User: What surface of the bacterial large ribosomal subunit protein bL21 does this 75-residue minibinder cover?

Target: MFAVVDIAGSQFKVEENKKYFVPRLSSDVDKKVTFDSVLVFSDGKSTKIGAPLVKGIKVQAKVLEHLKDDKVIVFKKKRRKSYRVKNGHRQQLTRIEVTKISKPRASKPKEKVEESK

Starting binder: SLVRRLLRRMKRYLEMLARMLEANPSDREIMRVVRAFERDYRRVRRIGRYSREDERIFRNYVRIARTLVEMLAQQ

Folding the sequences together gives this model.
């Protein structure tokens, strides 16, 4: 089971109970965040494609830490060019733990507590 | 309409690519689906006339396809 979500302008394949580095978020450490820009959801049996978003699926995560990374070198593919980085550039990142990929609980409304007169 | 049929077929290819994220596909298997998606993509572009809703769906499917292919290339 996984979801593809748009987080801060980038797309991530996320699974429950996994940690990810994403672009810096504004939420504080130990706060919960919810991502509802779900592009793809798959539970192993069925696959839902957003048009534009998959309805009824949200990704819940917890902010673990904020940090700066020296460089995002892992995504540099070999190219036909000689290039040297002249200045250090640090990317602002947030580490999150995806805690739940689920439908909102609104599908089972609680009993109304009052009645009307 | 022809555009709606092409969009439904493109969606089927996206579903195949998404399932491949949980499988162990060969590069040849991936590219076969990508080429089929690209063929339909070009056909929709060539028609050039579709509703605003269909245009939005089309653009979203293209975005999702690019995302899935990038993820598959990283496996």

Advisor: Binder helices 1 and 3 lie across target strands carrying F2, V4, D6, Q11 to K13, L39, T47 and I49, and reach the loop from G50 to P52. All structures and binding changes here are computed predictions, not measurements.

User: Does the binder mutation E15H favour binding or disfavour it?

Advisor: It strongly disfavours predicted binding. The binder's E15, on helix 1, rests against target T47 and I49. With histidine there is no reliable pose, perhaps because a rigid ring fits that strand poorly. The starting design stays.

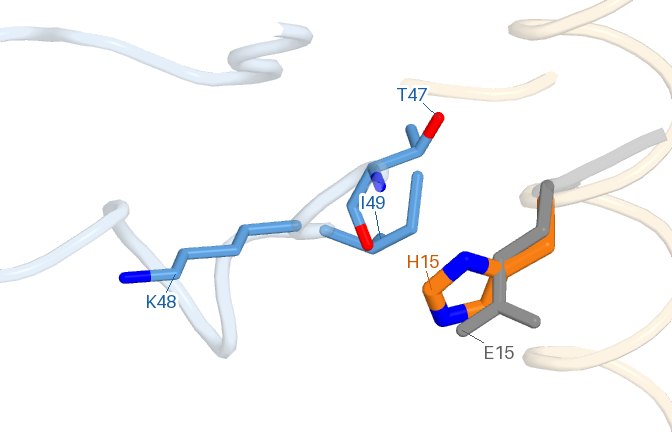
E15H beside target T47, K48 and I49, with the old side chain gray, the new one orange and target residues blue. Here and below, any dashes link polar atoms that lie close in one sampled model; the text counts only contacts that most of the models share.

User: Give a verdict on E22F: tighter, looser, or the same binding?

Advisor: Much looser, as modelled. E22 on helix 1 touches target F2 and sits near the like charge of the target's own E15. Phenylalanine would remove that repulsion, yet the binder no longer docks convincingly. The contacts don't explain why, and E22 stays.

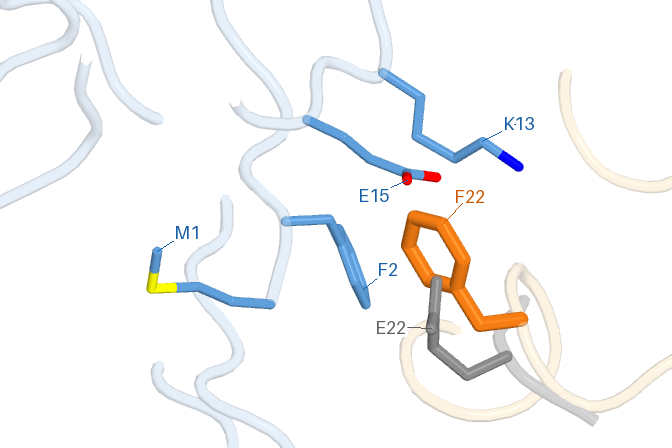
E22F with target M1, F2, K13 and E15.

User: Does E15I make this a better or a worse binder?

Advisor: A better binder, by prediction. Isoleucine meets target T47 and I49 just as glutamate does, but a branched hydrocarbon probably suits their nonpolar surfaces better than a charged group that prefers water. This becomes the best design so far.

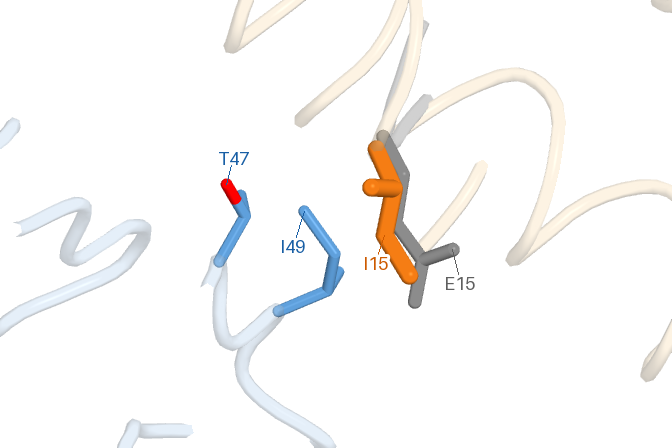
E15I with target T47 and I49.

User: If A18E goes into that design, is the complex more or less stable?

Advisor: Far less stable, in the prediction. A18 on helix 1 only grazes target F2, V40 and T47, and glutamate leaves the binder without a dependable placement. There may be too little room for a longer side chain, particularly a charged one. Alanine stays.

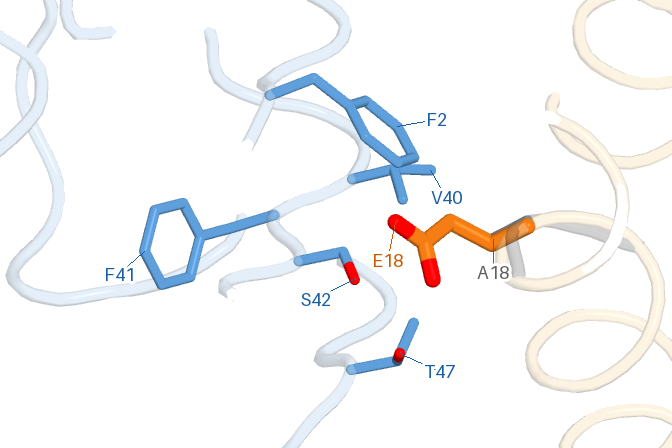
A18E laid onto the earlier design's pose, with target F2, V40, F41, S42 and T47.

User: Does T67I favour binding or disfavour it?

Advisor: It favours predicted binding. Both residues, on helix 3, lean on target Q11. Isoleucine keeps threonine's branching but replaces the hydroxyl with hydrocarbon, which may cover the nonpolar stem of Q11 better. E15I+T67I is now the best design so far.

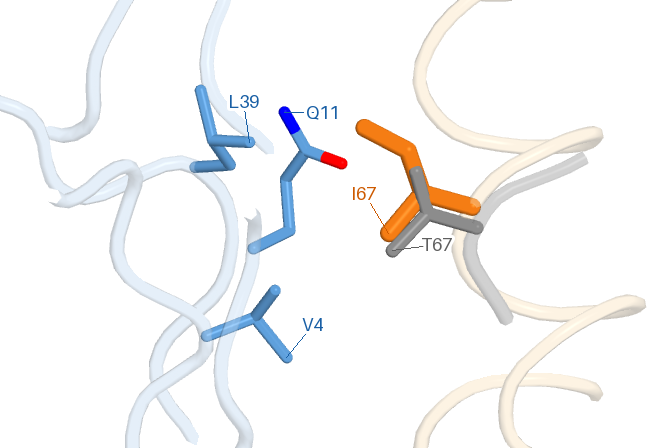
T67I with target V4, Q11 and L39.

User: Is binding tighter, looser or the same with I64R?

Advisor: It is predicted to be much looser. I64 on helix 3 sits against target I49 and G50, and with arginine no trustworthy pose emerges. A long, charged side chain is probably hard to bury on this nonpolar patch, so I64 remains.

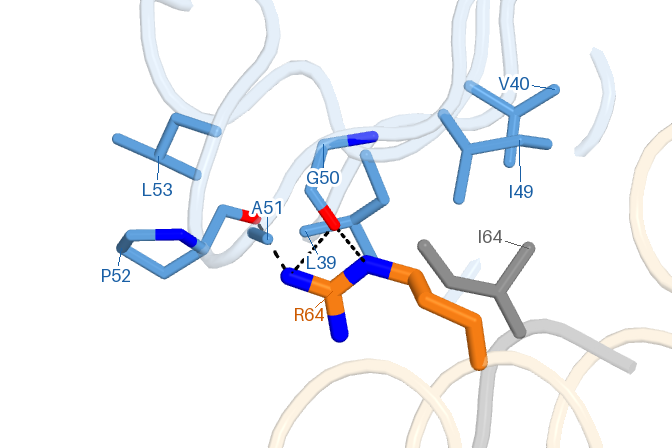
I64R with target L39, V40 and I49 through L53.

User: Is the binder better or worse with N60A?

Advisor: Far better, as computed. N60 on helix 3 hydrogen-bonds to the target's G50 backbone and touches P52. Alanine gives up that bond and lies against A51 and P52. A small side chain may let the helix settle against the loop, outweighing the lost bond. E15I+N60A+T67I carries forward.

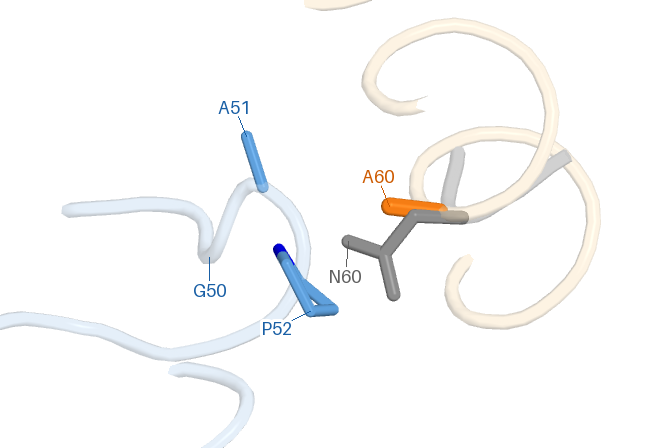
N60A with target G50, A51 and P52.

User: With I67Q, is the complex more or less stable?

Advisor: Much less stable, as modelled. Glutamine still touches target Q11, so the contact alone doesn't explain the drop. Since threonine also trails isoleucine, this position seems to prefer a nonpolar side chain. I67 is kept.

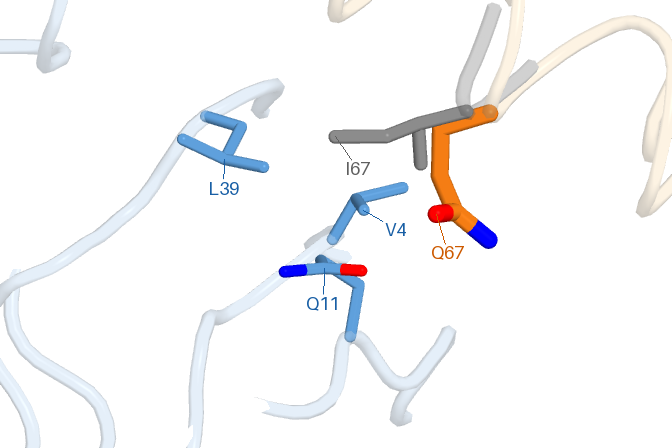
I67Q with target V4, Q11 and L39.

User: Does I57T favour or disfavour binding?

Advisor: Neither, it seems from the prediction. Either side chain on helix 3 reaches target A51, suggesting that this contact tolerates a smaller, more polar residue. The best design so far keeps I57.

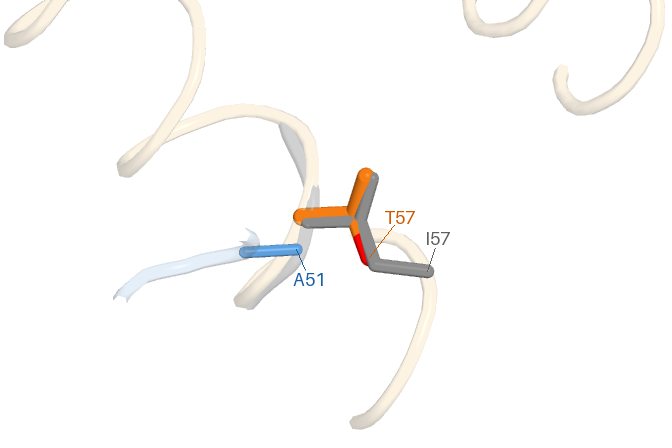
I57T with target A51.

User: Give a verdict on L21A: tighter, looser, or the same?

Advisor: Far looser, by prediction. L21 on helix 1 spans target F2 and K13, whereas alanine reaches only F2. Binder E22 also loses its salt bridge to K13 and hydrogen-bonds to target S42, while binder M71 shifts from target Q11 to K13. Leucine's bulk probably holds this end in place, and it stays.

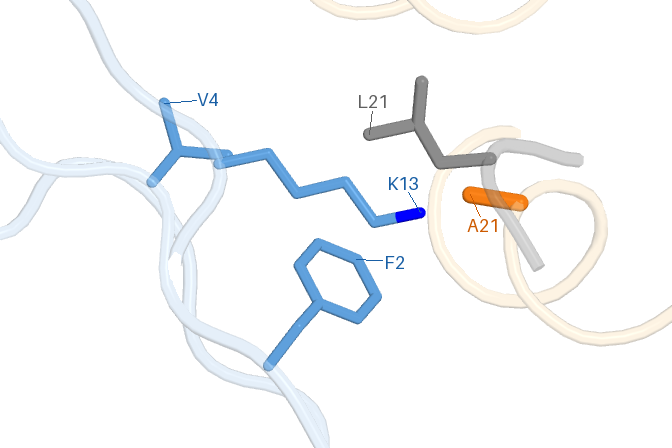
L21A with target F2, V4 and K13.

User: Does A18L make a better or a worse binder?

Advisor: A much worse one, as computed. Alanine's light touch on target F2, V40 and T47 gives way to an uncertain pose. Nonpolar leucine fares poorly just as glutamate does, which points to size as the likely limit. A18 remains.

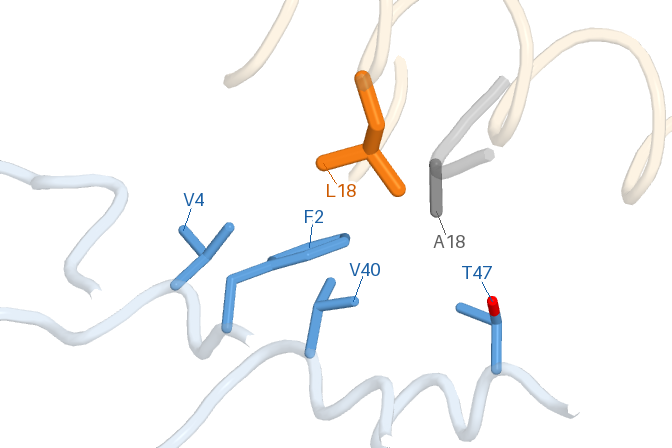
A18L with target F2, V4, V40 and T47.

User: If L21E goes in, is the complex more or less stable?

Advisor: It is expected to be far less stable. Glutamate still touches target F2, but a backbone hydrogen bond to K13 replaces leucine's packing there, and binder E22 again loses its salt bridge. Together with the L21A round, this suggests a need for both bulk and nonpolar character. L21 is kept.

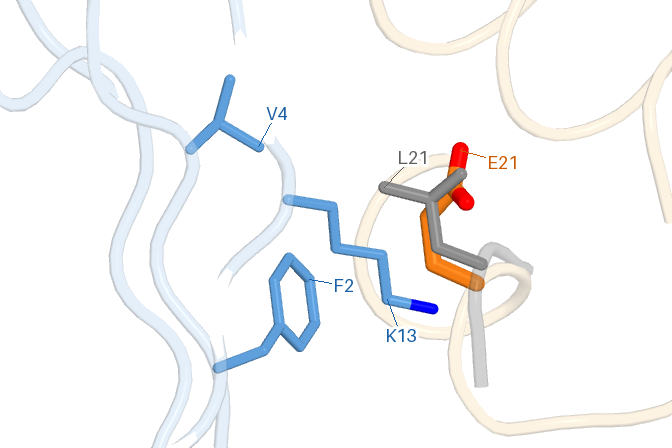
L21E with target F2, V4 and K13.

User: Does M71V favour binding or disfavour it?

Advisor: It disfavours predicted binding. M71 on helix 3 stretches across target V4, Q11 and F12, while valine merely brushes K13. The salt bridge from binder E22 also goes. Valine seems too short to fill this site, so methionine stays.

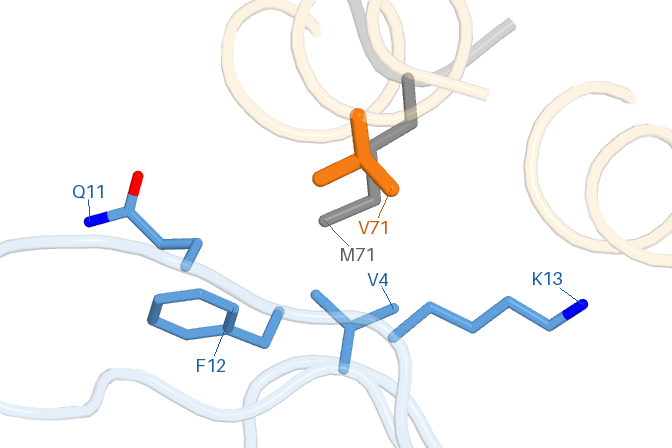
M71V with target V4, Q11, F12 and K13.

User: Is binding tighter, looser or the same with R4E?

Advisor: About the same, as modelled. Neither residue, early in helix 1, makes lasting contact with the target, which probably explains why reversing the charge matters so little. R4 remains.

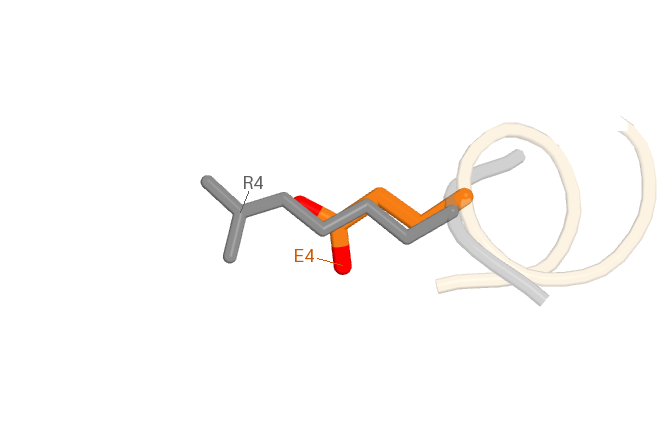
R4E, with no target residue close enough to be drawn.

User: Is the binder better or worse with I64H?

Advisor: Worse, by prediction. In the best design so far, I64 contacts target L39, I49 and G50. Histidine keeps L39, touches P52 and hydrogen-bonds to the G50 and P52 backbone, but loses I49. The new bonds apparently don't repay the lost nonpolar packing, so I64 stays.

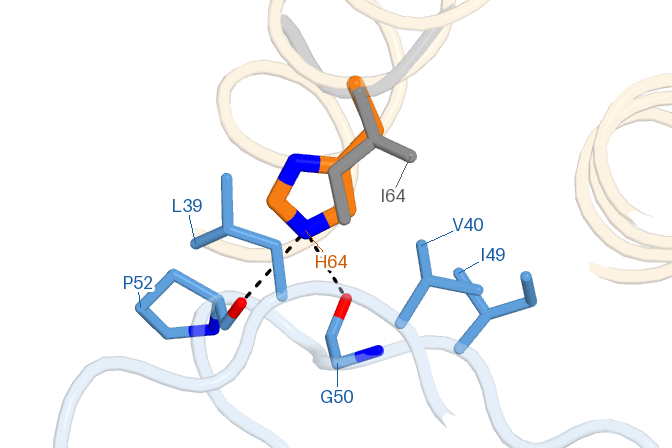
I64H with target L39, V40, I49, G50 and P52.

User: With A60L, is the complex more or less stable?

Advisor: Far less stable, as computed. Leucine touches target A51 and P52 as alanine does, but binder I64 loses contact with target G50. The extra bulk may prop the helix away from the loop, which also fits alanine's advantage over asparagine. A60 is kept.

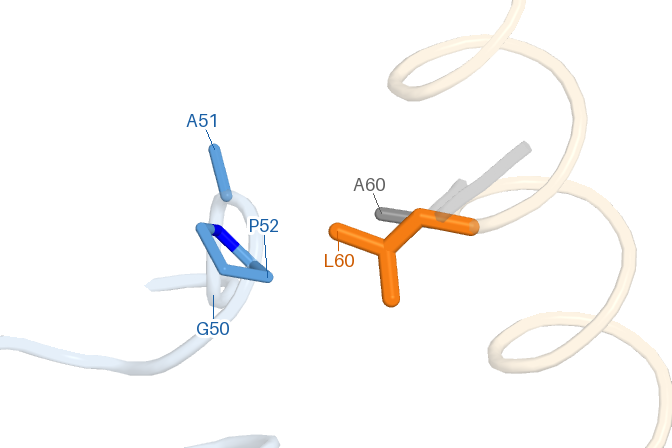
A60L with target G50, A51 and P52.

User: Which design ranks best overall?

Advisor: E15I+N60A+T67I, which has a confidently modelled interface and far better predicted binding than the start.

Final binder: SLVRRLLRRMKRYLIMLARMLEANPSDREIMRVVRAFERDYRRVRRIGRYSREDERIFRAYVRIARILVEMLAQQ

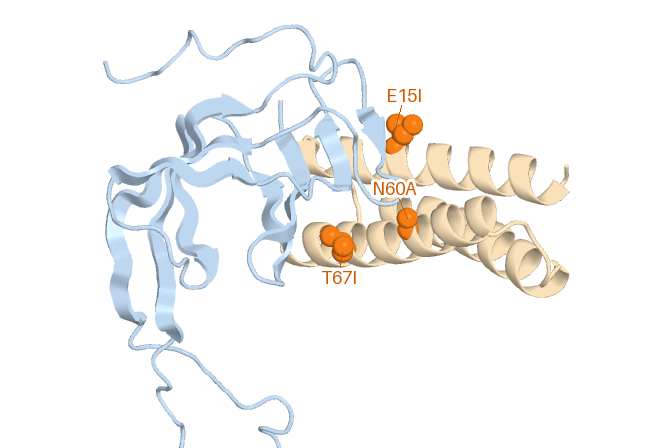
The whole final complex, with the target pale blue, the binder pale orange and the side chains of E15I+N60A+T67I as orange spheres.

User: What does this target want from a binder?

Advisor: The predictions favour substantial nonpolar side chains over the strands. On helix 1, I15 covers target T47 and I49, and L21 covers F2 and K13. On helix 3, I64 meets target L39, I49 and G50, I67 meets Q11, and the long M71 reaches V4, Q11 and F12.

They favour alanine where space appears tight: at binder position 18, facing target F2, V40 and T47, and at position 60, against the loop. Binder E22, which forms a salt bridge with target K13 in the final design, is preferred to phenylalanine. Binder K11, L14 and Y61 also gather around target I49, and binder R63 pairs with target D6, but no round tests them. Positions 4 and 57 tolerate the mutations tried.

The predictions argue against enlarging binder positions 18 or 60, shortening 21 or 71, and placing polar or charged residues at 15, 21, 64 or 67, even where that adds a hydrogen bond.